# Fitting a nanobody to a BspA family surface protein

The surface this nanobody covers is made mostly of loops, where acidic side chains lie among exposed aromatic and methionine residues. It belongs to a BspA family leucine-rich repeat surface protein from an uncultured Fibrobacter species.

Target sequence: MNFIDVSKITDMSDLFSDEDLSQFAGDISQWDVSRVADMSRMFENSQFNGDISKWNVSKVTNMWGMFSGSQFTGDLNKWKVSDGTDMEDAFMDSALEKMGKIPKWYKPKEDFFGGEYVPDYTKNMLI

Starting nanobody: QVQLQESGGGLVQAGGSLRLSCAAAGRTSGIRETGWFRQAPGKEREFVGTMKTMGGRTYYADSVKGRFIISRDNAKNTVYLQMNSLKPEDTAVYYCAADVAIPGTADTEYYWGQGTQVTVSS

Folding the sequences together gives this model.
């Protein structure tokens, strides 16, 4: 799949999470993802385990659920992920989580309705 | 945009059960978490419980743990609150809320339903 030019794509959300593409095993190591902003759910429940270690993800702002339920076991520690990137649940129930090999850069903001969460009254709250 | 509609409220005797529904419409693929809150007259709105979209993990306030169960039906985009062993102190307006991703950003928005009344008589 490296022959596909993706260099202008900004949204790859849920790309390989679809039932038809969740079994994808093609080589995408040479994809230019440097303009992608949204990778949320991209490999959710996916069997994909190809090499993406050299991807430039520096523009990604949304990784919510990116590898949730995924079989991916590759090493992502060299990825440069910004502190502002939403990475909540990125490795929930993933193979990396079960192996104890979640990347060192993984530092999600811990917001949870039931913990110490306080609703933001300035959002779309109706009374 | 996400729209939430609660249903299933009503009057029930102490010790009884009710099941509330929270039906979601609109951009439901962006919902990260669906929670239940309640507000009794003259009191602040309080957390009841929540379910994370990824993995379906649930978390409950201590006051309802073991009595209330959150479940979902993904085909109907609906989250349920099964309330068992109800007590008069469970009387409140119950709200569902969704924490929804804003496309192309790292930010989220909260959406709230209009609420459904639950009254537990002694």

All structures and outcomes here are computed, and none has been tested experimentally. Each candidate is compared with the template, the best design so far. Numbering is sequential along each chain and follows no antibody scheme.

## Candidate 1

The binder changes are R to Y at position 32 in CDR1 and Y to G at position 110 in CDR3. R32 lies against target W64 and forms salt bridges with target D86 and E88, while Y110 grazes target D111, K123 and N124.

Predicted binding is far weaker, and the template stays. The candidate cannot be placed reliably. Lost charge pairing is a plausible cause, but either change could be responsible.

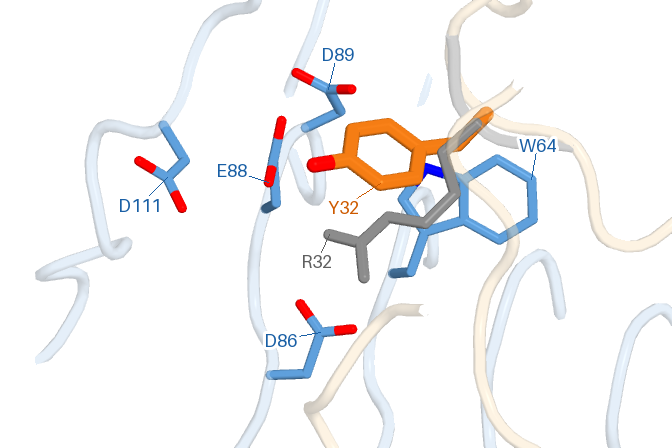
R to Y at position 32, laid onto the template's pose near target W64, D86 and E88, with the old side chain gray, the new orange and the target blue. These views use one predicted model apiece and draw its polar contacts as dashes; the text goes by what most predictions agree on, which may be fewer bonds.

## Candidate 2

S to G at position 29 removes a CDR1 side chain from a residue that only brushes target W64.

The ranking hardly moves, so serine stays. Glycine skims target R41 and W64, and binder Y110 gains contact with target P119. Position 29 seems peripheral.

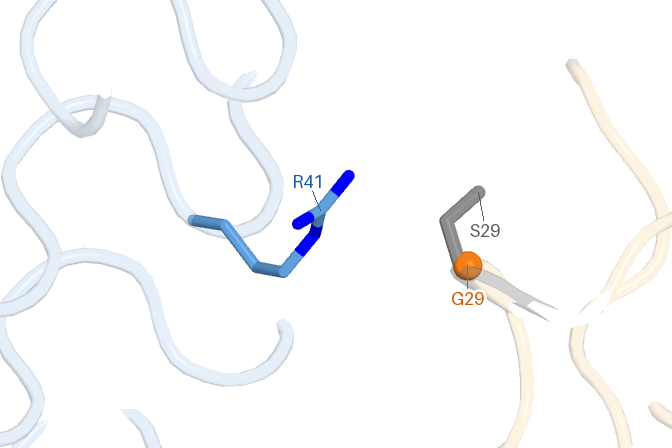
S to G at position 29, beside target R41.

## Candidate 3

CDR2 takes M to K at position 54 and R to F at position 57. M54 nestles among target R41, E44, W64, G65, S68, D89 and M92. R57 touches target M92 and pairs with target D93 and E97.

This candidate ranks worse and is dropped. Its placement is uncertain, though burying a charge at 54 or losing salt bridges at 57 could each be costly.

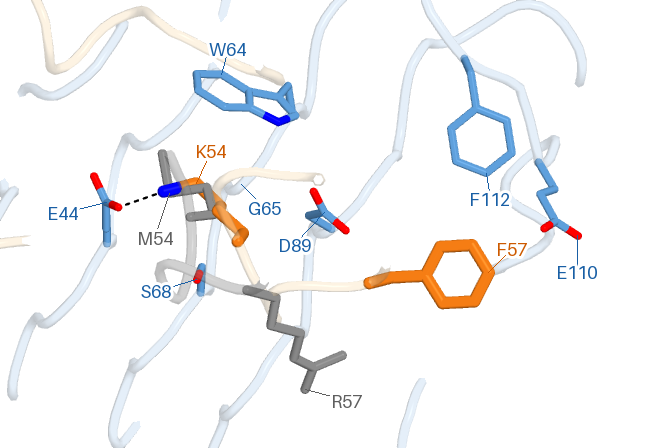
M to K at position 54 and R to F at position 57, with target E44, W64 and D89.

## Candidate 4

Y to H at position 110 puts a smaller ring in CDR3, where tyrosine only just reaches target D111, K123 and N124.

The modelled interaction gets far stronger, making this the template. The pose shifts: binder H110 and D99 meet target F112, and binder T53 meets target W64. Histidine may allow a better seating of the whole nanobody.

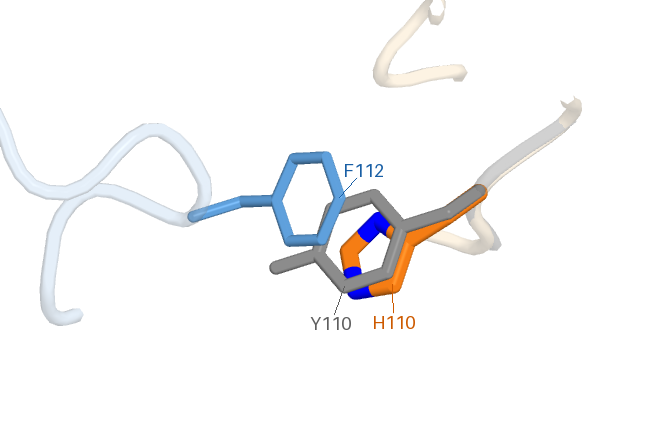
Y to H at position 110 beside target F112, with the old binder laid onto the new pose.

## Candidate 5

CDR2 receives R to Y at position 57 and Y to R at position 59. R57 touches target M92 and pairs with target D93, while Y59 rests on target Y117.

The modelled interface improves, and both changes carry forward. In a shifted pose, Y57 still touches target M92 and hydrogen-bonds to target D93, and R59 pairs with target D111. Binder E33 also escapes the like charge of target E88. Better charge matching may explain the pair's gain.

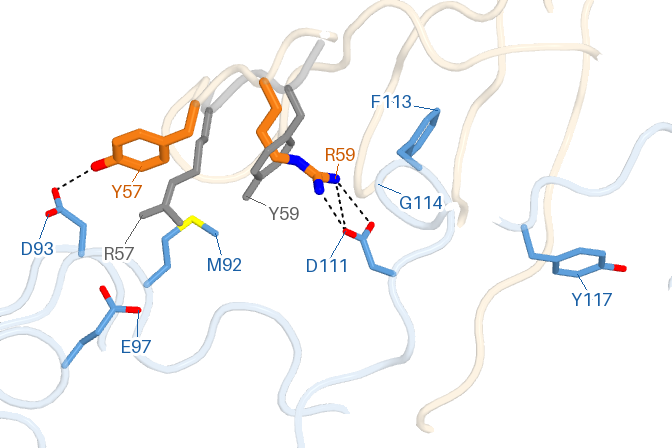
R to Y at position 57 and Y to R at position 59, with target M92, D93, D111 and Y117.

## Candidate 6

D to R at position 99 reverses a CDR3 charge. The aspartate pairs with target K109 and touches target F112, but sits near the acidic target E88.

Predicted binding is about the same, so the template stands. R99 pairs with target E88, but as the pose shifts, binder R32 and R59 lose their bridges to target E88 and D111, respectively. Gains and losses probably cancel.

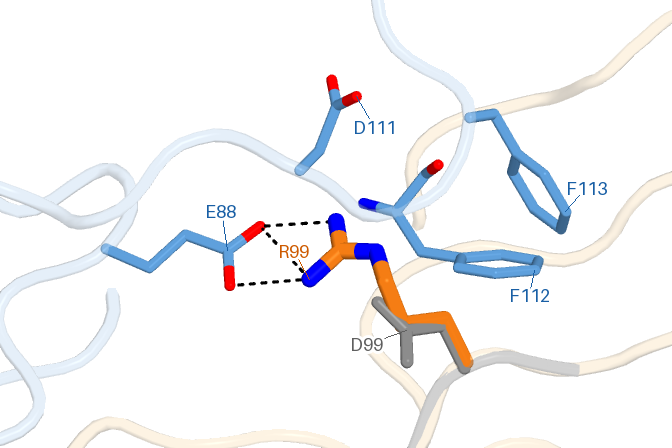
D to R at position 99 near target E88, D111 and F112, with the old binder laid onto the new pose.

## Candidate 7

CDR3 takes A to G at position 106 and H to N at position 110. A106 sits against target G84, sharing a backbone hydrogen bond, and H110 contacts target F112.

The modelled interface deteriorates sharply, and neither change is kept. G106 retains only the hydrogen bond, while N110 still reaches target F112. The pose shifts, parting binder F47 from target F113 and breaking binder R59's salt bridge. The smaller residues may support the loop less well.

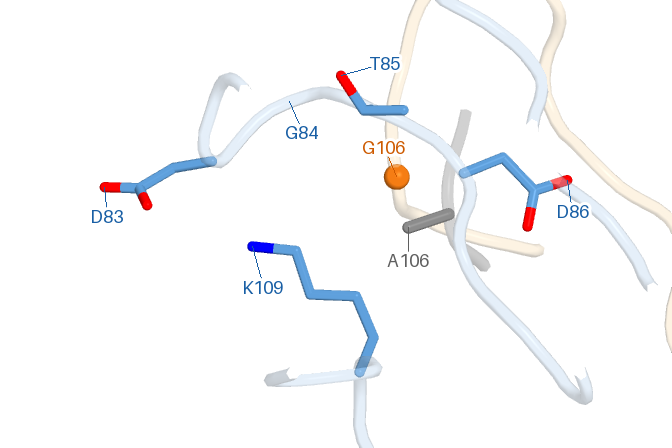
A to G at position 106, near target G84 and K109.

## Candidate 8

G to R at position 55 in CDR2 accompanies D to R at position 99. G55 has no consistent contact, and D99 lies by target E88, K109 and F112.

The pair ranks better and enters the template. With the pose shifted, R55 pairs with target D93, touches target M92 and hydrogen-bonds to target N45. R99 engages target E88, D111 and F113, and binder D107 now pairs with target K109. Since R99 alone made little difference, R55 appears to supply the gain, at least alongside R99.

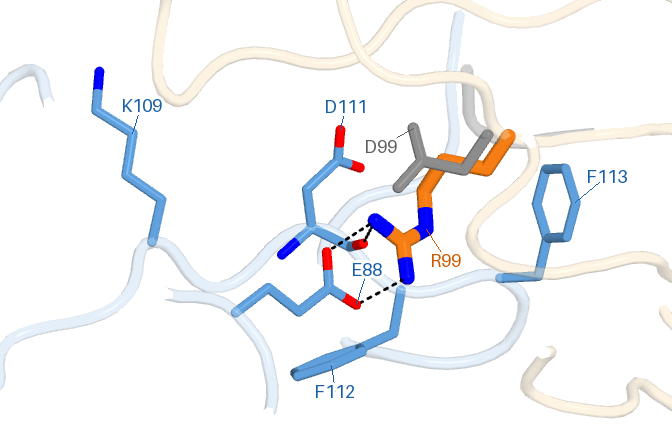
D to R at position 99, with target E88, K109, D111 and F113.

## Candidate 9

T to P at position 34 alters a CDR1 residue in glancing contact with target F113.

The candidate ranks level with the template and is set aside. The pose shifts, but proline makes the same faint contact, suggesting that this side chain contributes little.

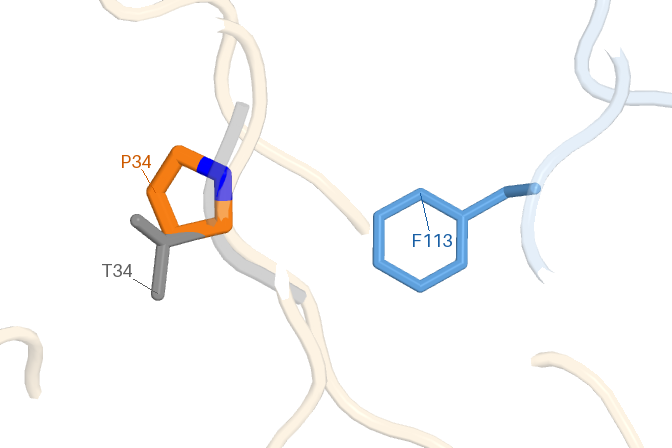
T to P at position 34, near target F113.

## Candidate 10

CDR2 takes K to R at position 52 and R to G at position 55. K52 pairs with target E88 and D89, R55 engages target N45 and D93, and both touch target M92.

Together they are predicted to impair binding and are discarded. R52 keeps both salt bridges, whereas G55 merely brushes target M92, so losing R55 is the likelier cause.

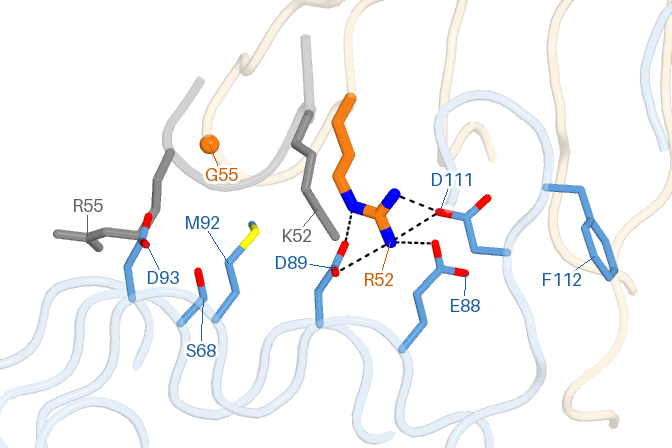
K to R at position 52 and R to G at position 55, with target E88, D89, M92 and D93.

## Candidate 11

G to E at position 104 adds an acid where CDR3 skims target T61 and G84.

The modelled interaction is essentially unchanged, and glycine stays. Glutamate makes the same marginal contacts, so its charge probably remains in solvent.

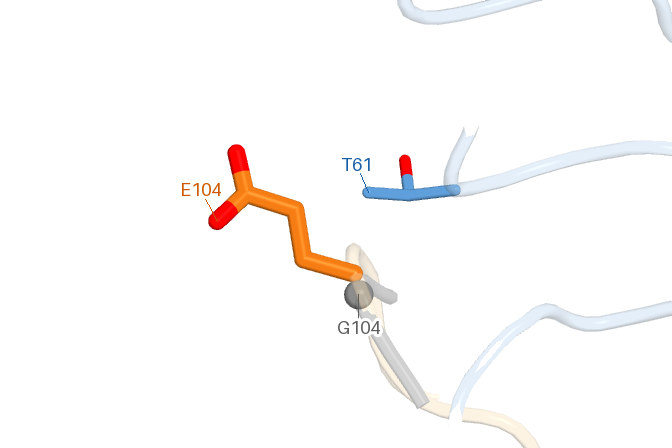
G to E at position 104, near target T61.

## Candidate 12

The binder changes are R to Y at position 32 and R to S at position 55. R32 contacts target W64 and E88 and pairs with target D86, while R55 engages target N45, M92 and D93.

The candidate ranks far worse, leaving the template in place. No reliable pose emerges, but removing two positive charges plausibly suits this acidic surface poorly.

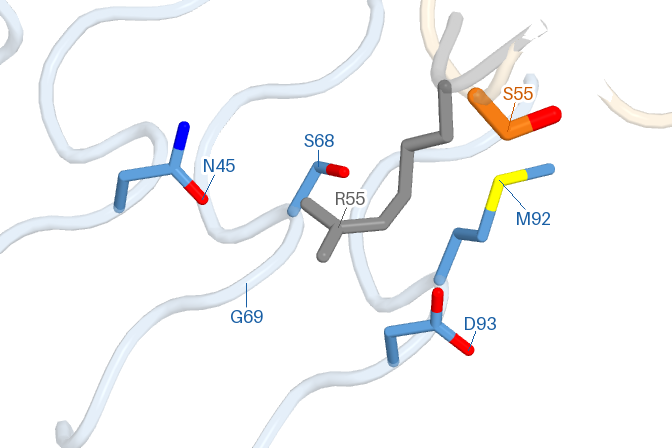
R to S at position 55, laid onto the template's pose near target N45, M92 and D93.

## Candidate 13

I to T at position 31 in CDR1 comes with K to Y at position 52. I31 grazes target W64, and K52 engages target E88, D89 and M92.

Predicted binding holds about steady, and the template is retained. T31 remains peripheral, while Y52 trades the salt bridges for contact with target F112 and Y117. Aromatic packing may offset the lost charge.

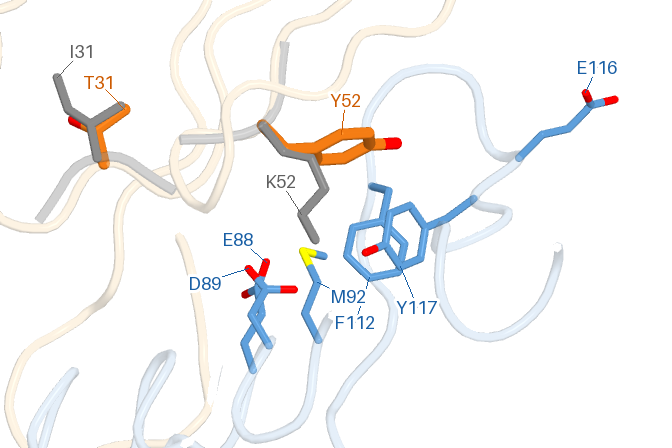
K to Y at position 52 and I to T at position 31, with target E88, D89, F112 and Y117.

## Candidate 14

E to F at position 33 in CDR1 joins R to Y at position 55. E33 rests against target F113, and R55 engages target N45, M92 and D93.

The modelled interaction gets much weaker, so both are dropped. F33 still touches target F113. Y55 hydrogen-bonds to target E44 and touches target D89 and M92, but the bridge to target D93 disappears, as does binder K52's to target E88. Those losses may contribute, though neither change is isolated.

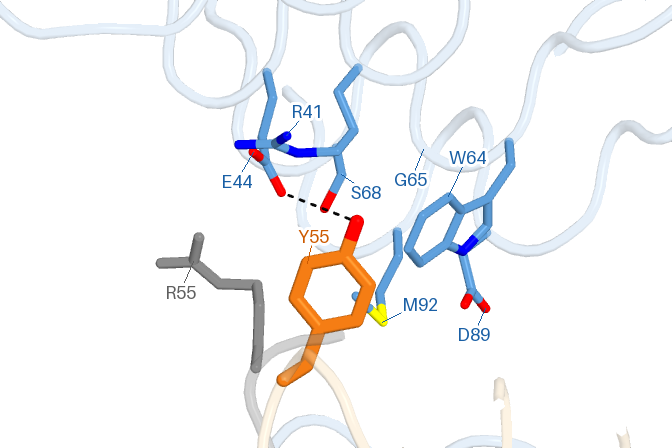
R to Y at position 55 near target E44, D89 and M92, with the old binder laid onto the new pose.

## Candidate 15

A to V at position 97 enlarges a CDR3 side chain lying against target F113.

The ranking is much the same, and alanine stays. Valine touches the same ring, so the extra bulk seems tolerated without adding anything.

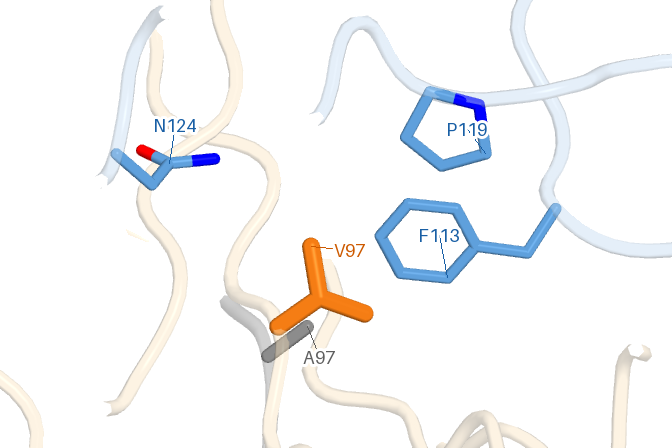
A to V at position 97, with target F113, P119 and N124.

## Candidate 16

R to Y at position 32 is paired with T to S at position 108 in CDR3. R32 contacts target W64, D86 and E88, and T108 hydrogen-bonds to target D111.

Predicted binding is weaker, and the template stays. In a shifted pose, Y32 keeps those neighbours but replaces the salt bridge to target D86 with a hydrogen bond, while S108 makes no lasting contact. Either loss could matter.

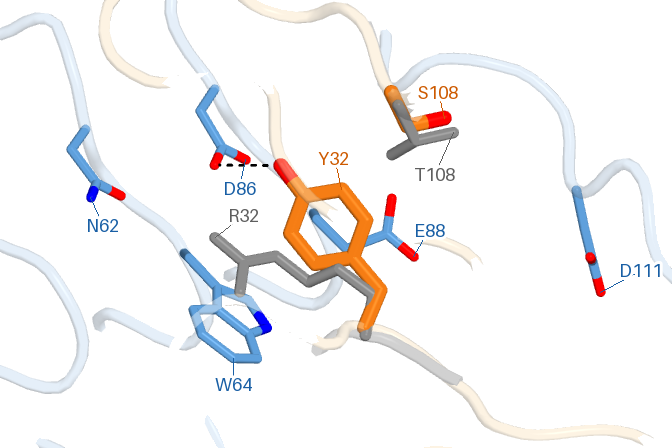
R to Y at position 32 and T to S at position 108, with target W64, D86, E88 and D111.

## What the target asks of a binder

The best design is candidate 8, which ranks far better than the start and carries R55, Y57, R59, R99 and H110.

Final nanobody: QVQLQESGGGLVQAGGSLRLSCAAAGRTSGIRETGWFRQAPGKEREFVGTMKTMRGYTRYADSVKGRFIISRDNAKNTVYLQMNSLKPEDTAVYYCAARVAIPGTADTEHYWGQGTQVTVSS

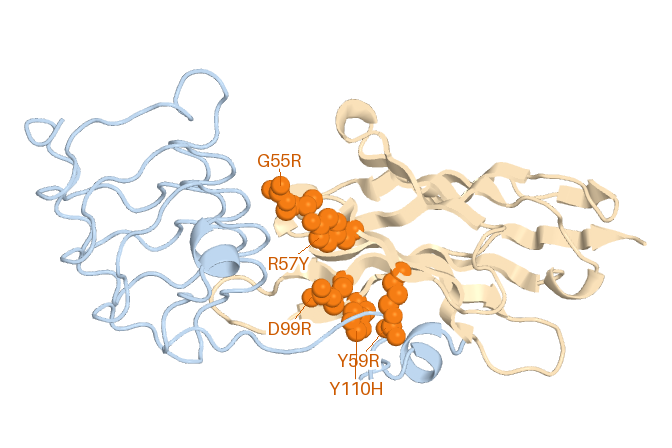
The final complex, with the target pale blue, the binder pale orange and side chains that differ from the start as orange spheres.

The predictions favor positive side chains facing the target's acids: binder R32 at target D86, and binder R55 at target D93, where binder Y57 adds a hydrogen bond. Binder K52 and R99 pair with target E88, although alternatives at both positions ranked similarly.

They also favor close packing, with binder M54 beside target W64 and M92, and framework F37 and F47 against target F113. Histidine is preferred to tyrosine at binder position 110, where it finally rests on target Y117.

The predictions argue against replacing binder R32 or R55, putting a charge at 54, or trimming A106 and T108, with the caution that each was tried only alongside another change. The substitutions tried at binder positions 29, 34, 97 and 104 offer little predicted gain.